A Nanobody Against a Mobilization Protein from Iodobacter: A Case Study in Interface Chemistry

The target is a mobilization protein from Iodobacter, shown here as a sequence that may be a single domain of it.

Target sequence: MSGIDKRIEELELRLKQAKALKNKQEAQKRAALAKIERAKETRKKILAGSLMLHLMAQEGEEGAKWKHALGRRLDEWLTRADDRELFNMQPLSEKTNEEKQNSNQPSLI

Starting nanobody sequence: QVQLQESGGGLVQAGGSLRLSCAASGSISSFTVMDWDRQAPGKQRELVATIFDGGTTDYADSVKGRFTISRDNAKNTVYLQMNSLKPEDTAVYYCNAHNAPTLFNFYYYWGQGTQVTVSS

Predicted complex (target, then binder):
């Protein structure tokens, strides 16, 4: 094998290694940005929930109206038995045949 | 623990009246919100009337002026007086009670329903 041929092989290996490192660094950057966006979405959900807690905690009939409205909306919204248990709601009856899978409950994870 | 039983449904001609009753076993506290819902075949359940523990009432637009919800705590009973009935009022009527003693604790109790049929 000529000295030029060995030199070409060395440069090709270095190029392959540099490309792999660049791809790894770009994947790490994308993962970090995705983590930031997930954290922002989680924080938005917590803030919205905190507002609802504040409204429900109002004294008198205004707080009662917010509790009633949220409770009915959650009853319509939540389909999973473990999610309903978190709110002390009974699981959906299998005998409620008009309760199709028309829930708009998104994944909360 | 609360159990609810509706009664007073039946067949009535348009323009007629019915009074539905919802008897509760167990304690209905003054903090319990009571609803009447209805569901016609093939349709979604609809909130009809609400009475809060303070006595304030609220109604769906389709029944305002015709229906009246009331509570008799001595009898542990909630009523729905339905006047000027229309064929569109035909449904199974459900009594619901809910109690939210703390934030995010929503206890719901449903009755089995009573059929109301309004003939034209």
């Amino acid at each position: 094998m000529s000295g030029i041929d060995k030199r070409i092989e060395e440069l090709e290996l270095r190029l392959k290694q540099a490309k792999a490192l660049k791809n790894k660094q770009e994947a790490q950057k994308r993962a970090a940005l995705a983590k930031i966006e997930r954290a922002k979405e989680t924080r938005k959900k917590i803030l919205a929930g905190s507002l609802m807690l504040h409204l429900m905690a109002q004294e008198g009939e205004e707080g009662a109206k917010w509790k009633h409205a949220l409770g009915r909306r959650l009853d319509e919204w939540l389909t999973r038995a473990d999610d309903r248990e978190l709110f002390n709601m009974q699981p959906l009856s299998e005998k409620t045949n008009e309760e199709k899978q028309n829930s708009n409950q998104p994944s909360l994870i | 623990q609360v159990q609810l039983q509706e009664s007073g449904g039946g067949l009535v001609q348009a323009g007629g009246s019915l009074r539905l009753s919802c008897a509760a076993s167990g304690s209905i506290s003054s903090f319990t919100v009571m609803d009447w819902d209805r569901q016609a075949p093939g349709k979604q359940r609809e909130l009809v009337a609400t009475i809060f523990d303070g006595g304030t009432t609220d109604y769906a637009d389709s029944v305002k002026g015709r229906f009246t919800i009331s509570r008799d705590n001595a009898k542990n009973t909630v009523y729905l007086q339905m006047n000027s009935l229309k064929p569109e009022d035909t449904a199974v009527y459900y009594c619901n009670a809910h109690n939210a003693p703390t934030l995010f604790n929503f206890y719901y109790y449903w009755g089995q329903g009573t059929q109301v049929t309004v003939s034209s």

Every complex described here was modeled by computer, and every verdict on binding is a prediction drawn from those models, not a laboratory measurement.

1. The first variant carried one swap, T50->I, in CDR2 of the starting nanobody, which served as the first parent sequence. Residues are counted sequentially along each chain. In the parent, the binder's T50 lay against H68 of the target. Against the running best, the T50->I variant lost on predicted affinity, so T50 stayed. The model gave no dependable placement for I50, and its contacts therefore cannot explain the result. One possible reason is that a bulkier, purely greasy side chain suits the neighborhood of a polar histidine less well than a small hydroxyl-bearing one.

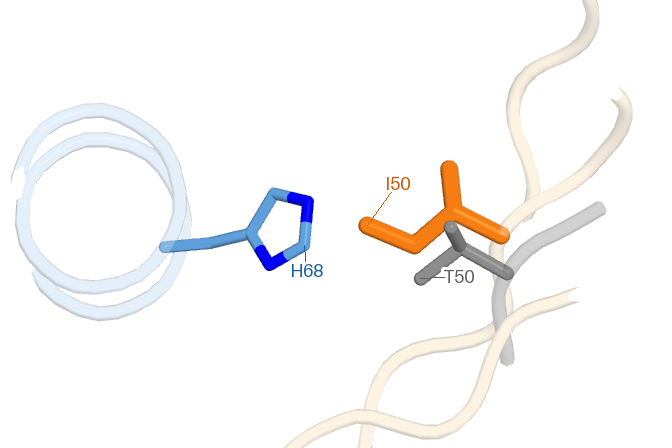
Close-up of T50->I, with the old side chain in gray, the new one in orange and the target's H68 in blue. Each close-up shows one of several predicted models, with close polar atoms joined by dashes; the discussion ignores those that don't recur across predictions.

2. The next variant made the swap F106->L in CDR3. The binder's F106 sat among many target residues, touching M56, K67, L70, G71, L74, F87 and M89, and its backbone was hydrogen-bonded to the backbone of F87. Once F106->L was introduced, the binder was predicted to become neither tighter nor weaker, and the parent sequence was kept. L106 still met L74 and F87 and held the backbone bond, but the other side-chain contacts were gone. The binder's Y108 also lost its packing against G71 and its hydrogen bond to the backbone of R72. Leucine is smaller than phenylalanine but still hydrophobic, which may be why the thinner contact list cost nothing visible.

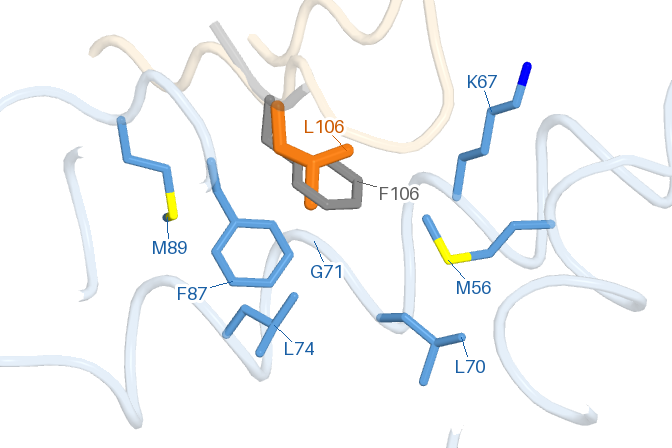
Close-up of F106->L, with the target's M56, K67, L70, G71, L74, F87 and M89.

3. Three swaps came together here: D35->K in CDR1, with F106->V and Y108->R in CDR3. In the parent, D35 hydrogen-bonded to the target's H68, packed against it and formed a salt bridge with R72. F106 filled the hydrophobic role described above, while Y108 lay against G71 and D75 and hydrogen-bonded to the backbone of G71 and R72. Probably, the triple swap left the binder holding the target far less tightly, and it was not carried forward. None of the three new side chains had a reliable modeled position. Replacing an acid with a lysine near R72 would be expected to exchange attraction for repulsion, but the variant cannot show how much of the large predicted loss belonged to any one swap.

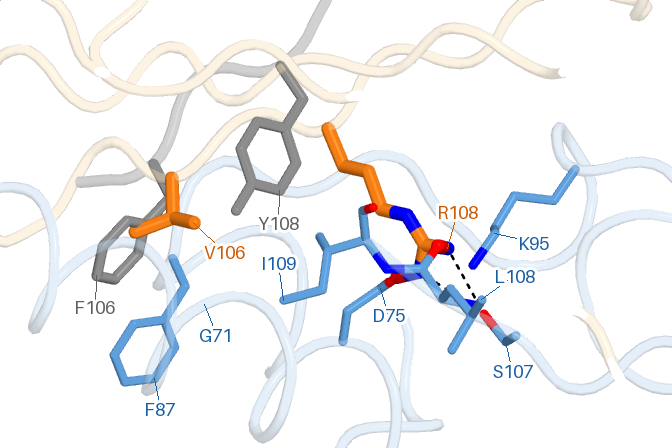
Close-up of F106->V and Y108->R, with the target's G71, D75, F87, K95, S107, L108 and I109.

4. The swap N96->D lay near the start of CDR3. The parent's N96 made only marginal contact with R72 of the target. The N96->D variant — no gain, no loss in predicted binding, and the parent sequence stood. The new D96 did form a salt bridge with R72, as opposite charges would suggest. The parent already placed D35 and D37 in salt bridges with that same arginine, so a further acid may have had little to add.

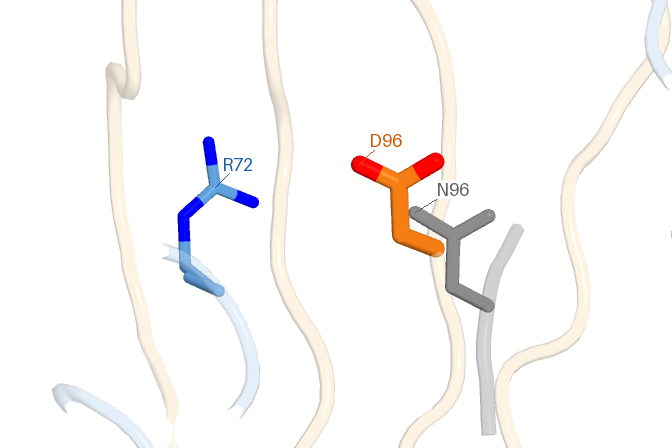
Close-up of N96->D, with the target's R72.

5. Next came L103->F in CDR3. The binder's L103 packed against L53, M56, A57 and K67 of the target. L103->F on the target: a probable wash, with the parent sequence retained. F103 kept its contacts with L53, M56 and A57 but lost K67, while the backbone of Y108 gained a hydrogen bond to Q90. One hydrophobic side chain had replaced another against largely the same nonpolar residues, which fits the unchanged prediction.

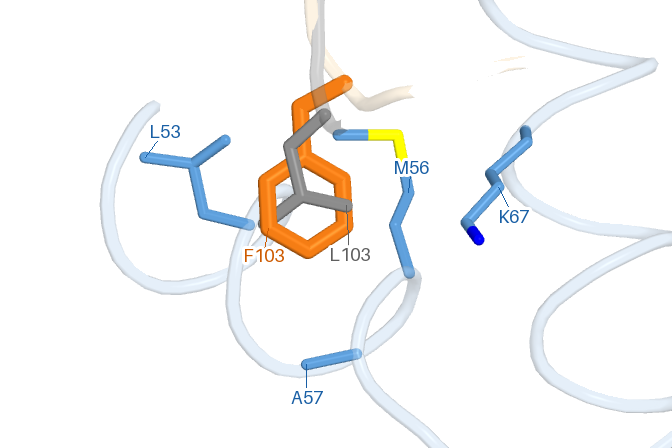
Close-up of L103->F, with the target's L53, M56, A57 and K67.

6. This variant combined V33->I in CDR1 with N105->L and F106->I in CDR3. V33 rested on the target's H68, N105 hydrogen-bonded to N88, and F106 occupied its broad hydrophobic site. Against the running best, the V33->I, N105->L, F106->I variant tied on predicted affinity, and none of its swaps was adopted. I33 still packed on H68, L105 scarcely met N88, and I106 kept only L70 and F87. Y108 again lost its hydrogen bond to the backbone of R72. The nonpolar character at 33 and 106 survived, which may have offset the lost polar contact at 105, though the combined test cannot separate these effects.

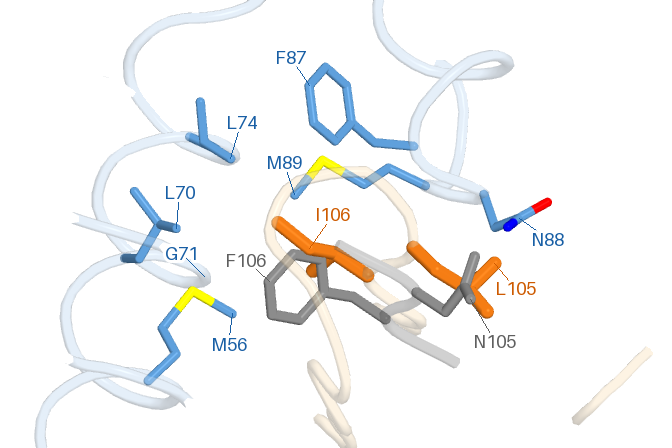
Close-up of N105->L and F106->I, with the target's M56, L70, G71, L74, F87, N88 and M89.

7. Position 103 was revisited with L103->R. The parent's leucine still touched L53, M56, A57 and K67. Once L103->R was introduced, the binder was predicted to become neither a tighter nor a weaker binder, so L103 remained. R103 packed on L53 and M56 but no longer on A57 or K67, and F106 lost its contact with L74. Arginine has a long, partly nonpolar side chain, which may have let it stay against L53 and M56 despite its charge.

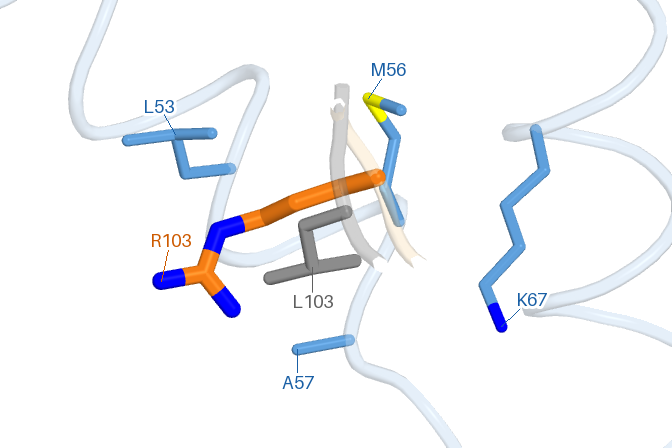
Close-up of L103->R, with the target's L53, M56, A57 and K67.

8. Three swaps were made at once: T56->S in CDR2, with A100->F and T102->G in CDR3. T56 hydrogen-bonded to E61 of the target and packed against it, A100 barely reached K67, and T102 had no steady contact. Probably, this combination left the binder binding the target more tightly, and all three swaps passed into the parent sequence. S56 kept both interactions with E61. F100 now packed on K67 and H68, and the backbone of G102 hydrogen-bonded to K67, while F52 lost its packing on H68. The larger aromatic surface at 100 is a plausible contributor, but the gain cannot be assigned to any single swap.

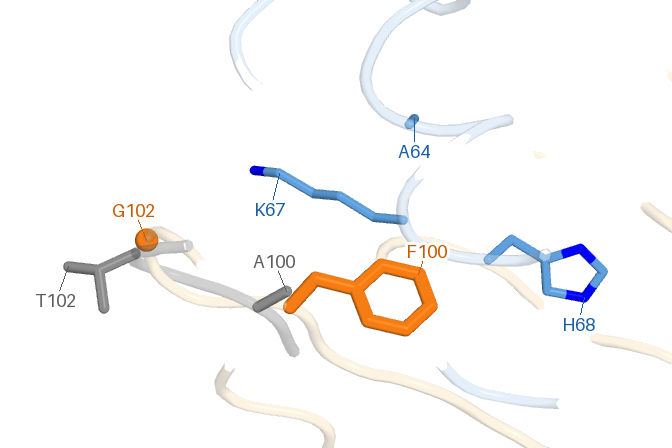
Close-up of A100->F and T102->G, with the target's A64, K67 and H68.

9. Working from the new parent, the next variant joined L103->V, F106->V and Y107->L, all in CDR3. L103 now packed on L53 and M56. F106 met K67, L70, G71, L74, F87 and M89 and kept its backbone bond to F87, while Y107 lay against N88. The L103->V, F106->V, Y107->L variant — a drop; it was predicted to bind the target worse, and the parent was unchanged. V103 retained only L53, V106 only F87, and L107 still packed on N88, in a pose that had shifted. Valine's smaller side chain probably covered too little of the hydrophobic surface, although the two valine swaps were not tested separately.

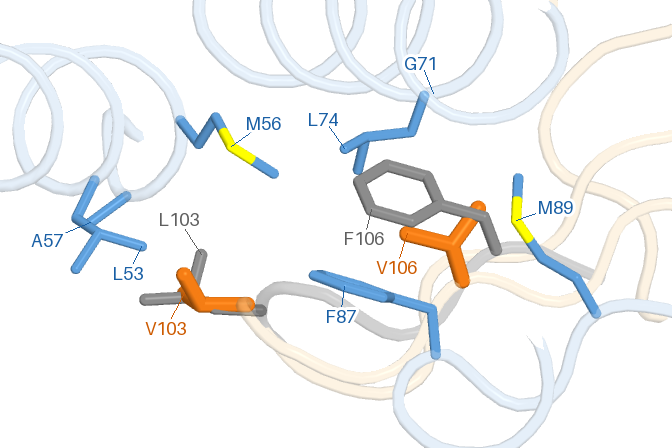
Close-up of L103->V and F106->V, with the target's L53, M56, A57, G71, L74, F87 and M89.

10. H98->R, L103->R and F106->W were then combined, again within CDR3. H98 had only slight contact with H68 and R72; L103 and F106 made the hydrophobic contacts listed for the preceding variant. H98->R, L103->R, F106->W on the target: a probable wash, and the parent sequence was retained. R98 packed on R72 despite their like charges and formed a salt bridge with D75. R103 kept L53. W106 packed on M52, L53, M56, L74 and F87, and its hydrogen bond to N88 came from the backbone. The whole pose moved, with F100 trading H68 for M56, F52 regaining H68 and Y108 reaching F87. Gains and losses may have balanced, but the contacts do not settle it.

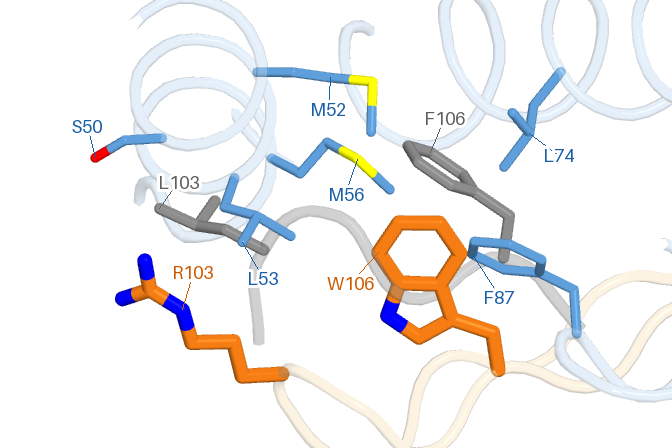
Close-up of L103->R and F106->W, with the old binder laid onto the new pose and the target's S50, M52, L53, M56, L74 and F87.

11. The next three swaps were T32->I in CDR1, G54->N in CDR2 and F100->L in CDR3. T32 only just met A64, G54 had no steady contact, and F100 packed on K67 and H68. Against the running best, the T32->I, G54->N, F100->L variant lost on predicted affinity and was set aside. I32 had no steady contact, N54 came only marginally near E61, and L100 kept K67 but not H68. Loss of the aromatic ring beside H68 may have contributed, but the other two swaps cannot be excluded.

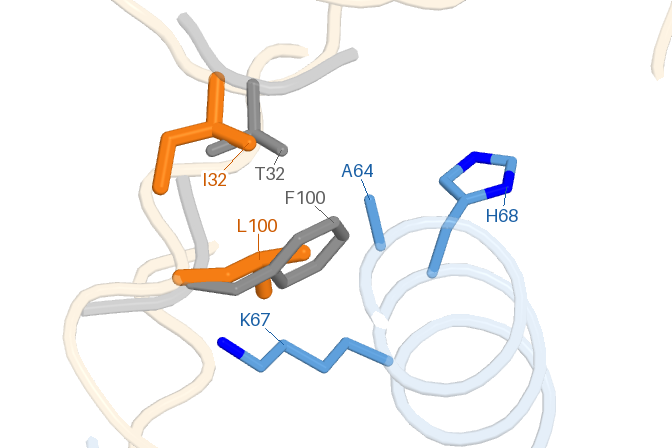
Close-up of T32->I and F100->L, with the target's A64, K67 and H68.

12. F52->S was a single swap in CDR2. The parent's F52 packed on A64 and K65 of the target. Once F52->S was introduced, the binder was predicted to become a weaker binder, so the phenylalanine stayed. S52 made no steady contact. Y108 gained a hydrogen bond to D75, while D35 lost its packing on H68. The small, polar serine probably could not replace the hydrophobic surface that phenylalanine had offered.

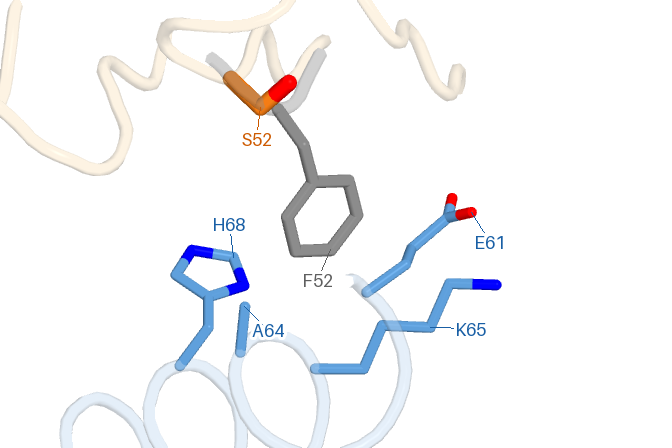
Close-up of F52->S, with the target's E61, A64, K65 and H68.

13. Y107->L was now tried alone in CDR3, where the parent's Y107 packed on N88. Probably, Y107->L left the binder binding the target just as tightly, and the parent was kept. L107 had little contact with N88, but N105 now packed there, and the backbone of G54 gained a hydrogen bond to E61. The neighboring asparagine may have made up for the missing tyrosine contact.

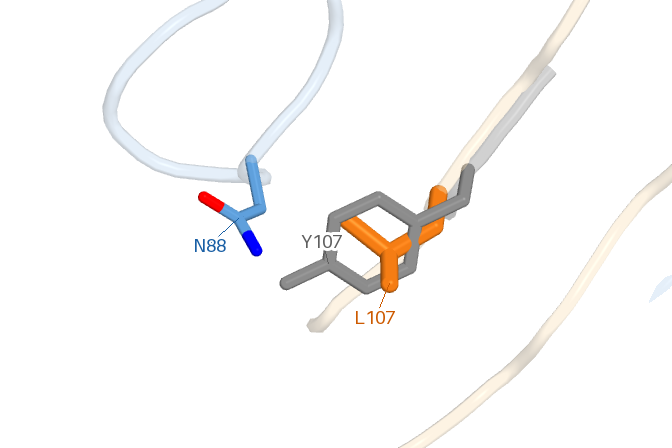
Close-up of Y107->L, with the target's N88.

14. The same position then received Y107->T, again replacing the tyrosine that lay against N88. The Y107->T variant — no gain, no loss in the prediction, and Y107 remained. T107 hardly met N88, while N105 once more packed on it. With a small polar residue, as with leucine, the predicted binding did not appear to rest on the tyrosine ring.

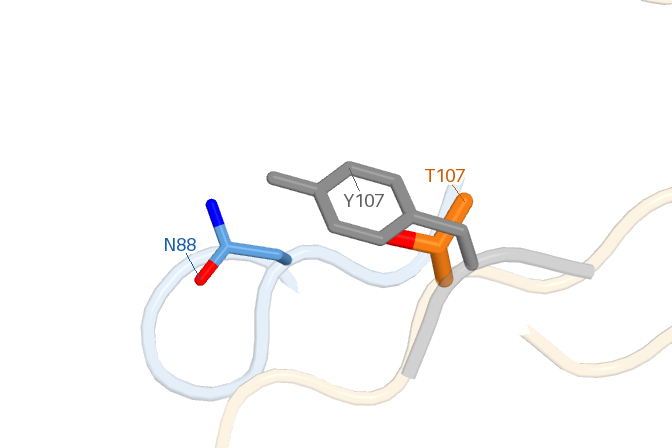
Close-up of Y107->T, with the target's N88.

15. S56->T restored the original CDR2 residue within the newer parent. S56 hydrogen-bonded to E61 and packed against it. S56->T on the target: a probable wash, leaving S56 in place. T56 hydrogen-bonded to E61 through both side chain and backbone. F52 now packed on E61 and the backbone of G54 hydrogen-bonded to it, although D53 brought a like charge close to that glutamate. Serine and threonine both carry a hydroxyl, which probably explains why they were interchangeable here.

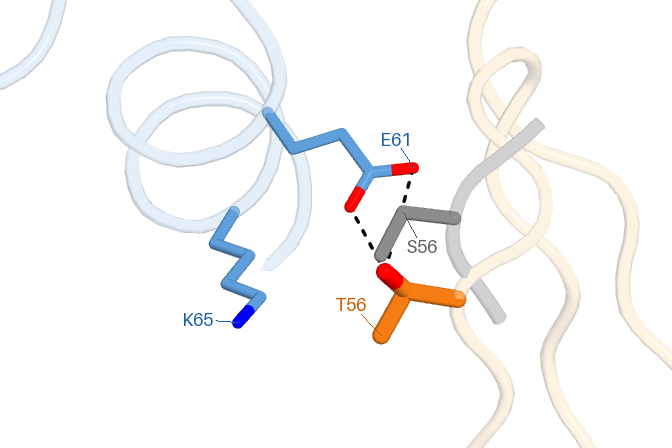
Close-up of S56->T, with the target's E61 and K65.

16. Y108->R, seen earlier only in company, was now made alone near the end of CDR3. The parent's Y108 packed on D75 of the target. Against the running best, the Y108->R variant won on predicted affinity, and R108 entered the parent sequence. It formed a salt bridge with D75 and packed on R72 despite the like charge there. F52 also gained contacts with E61 and H68, and the backbone of G54 hydrogen-bonded to E61. The new attraction between R108 and the acidic D75 is the likeliest reason for the gain.

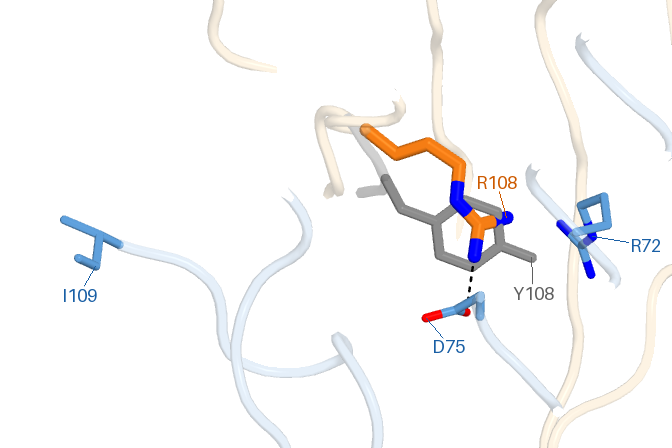
Close-up of Y108->R, with the target's R72, D75 and I109.

17. F104->L changed a CDR3 residue that packed on L53 and F87 of the target. Once F104->L was introduced, the binder was predicted to become a tighter binder, and L104 was carried forward. L104 met the same two residues. Elsewhere, H98 packed on H68, F106 regained M56, and Y107 exchanged its hydrogen bond and packing at Q90 for a hydrogen bond to N88. Since the direct contacts at 104 were unchanged, the gain may have come from these adjustments, but the model does not establish that.

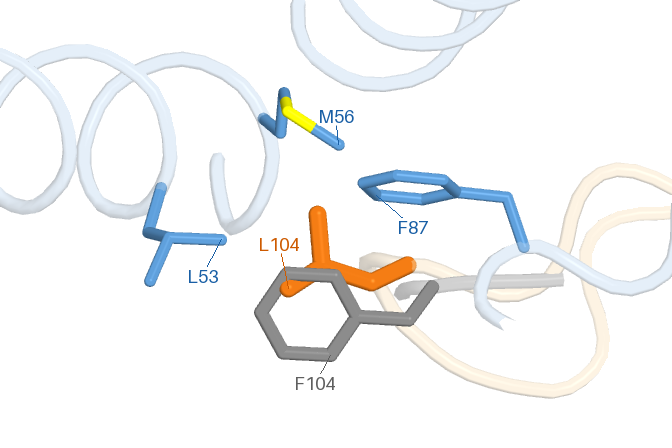
Close-up of F104->L, with the target's L53, M56 and F87.

18. L104->R then tested a charged side chain at the same place. L104 packed on L53 and F87. Probably, L104->R left the binder binding the target less tightly, and the leucine was kept. R104 retained L53 but lost F87, and the neighboring L103 lost its own contact with L53. A positive charge was probably a poor substitute for leucine between two nonpolar residues.

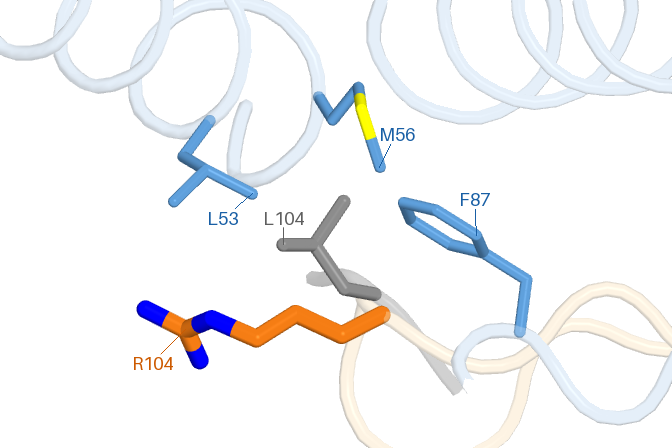
Close-up of L104->R, with the target's L53, M56 and F87.

The best design overall was therefore the parent sequence that held T56->S, A100->F, T102->G, Y108->R and F104->L. It was predicted to bind far better than the starting nanobody, though its modeled interface deserves only moderate confidence.

Final nanobody sequence: QVQLQESGGGLVQAGGSLRLSCAASGSISSFTVMDWDRQAPGKQRELVATIFDGGSTDYADSVKGRFTISRDNAKNTVYLQMNSLKPEDTAVYYCNAHNFPGLLNFYRYWGQGTQVTVSS

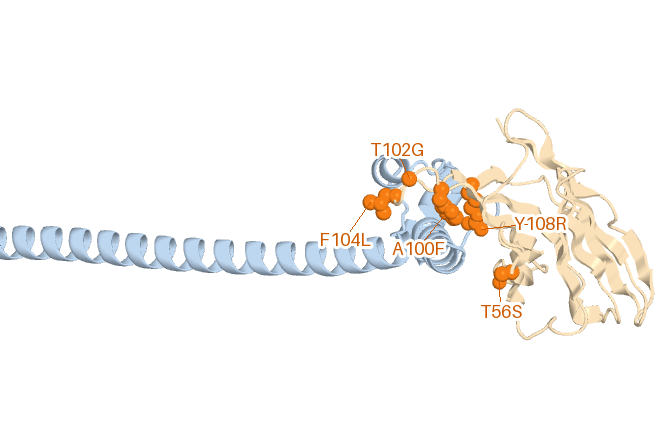
The whole final complex, with the target in pale blue, the binder in pale orange and the side chains that differ from the start as orange spheres.

What this target wants from a binder, so far as the predictions show, is a hydrophobic CDR3 framed by well-placed charges. Position 106 lies at the center, against residues such as L70, L74 and F87. The predictions favor a sizable hydrophobic side chain there: leucine held level alone, isoleucine and tryptophan did so in company, and both combinations containing valine fell. Position 104 favors leucine over phenylalanine, and arginine should be avoided. Position 103 is more forgiving, since phenylalanine and arginine each matched leucine; valine appeared only in a losing combination.

Charge matters around R72 and D75. The model favors arginine at 108, facing D75, and acids at 35 and 37, facing R72. Lysine at 35 is best avoided, although it was tested only alongside other swaps. Adding another acid at 96 brought no predicted benefit.

In CDR2, the predictions favor phenylalanine at 52 over serine, threonine at 50 over isoleucine, and a small hydroxyl-bearing residue at 56, where serine and threonine did equally well beside E61. Phenylalanine at 100 looks useful against K67 and H68, but it arrived with two other swaps, and its replacement by leucine was also tested in company. Glycine at 102 was never isolated. Position 107 tolerates tyrosine, leucine or threonine, so it offers room for change. The broader lesson is to match each side chain to its surroundings, and not to count contacts alone: several variants lost contacts without any predicted loss of binding.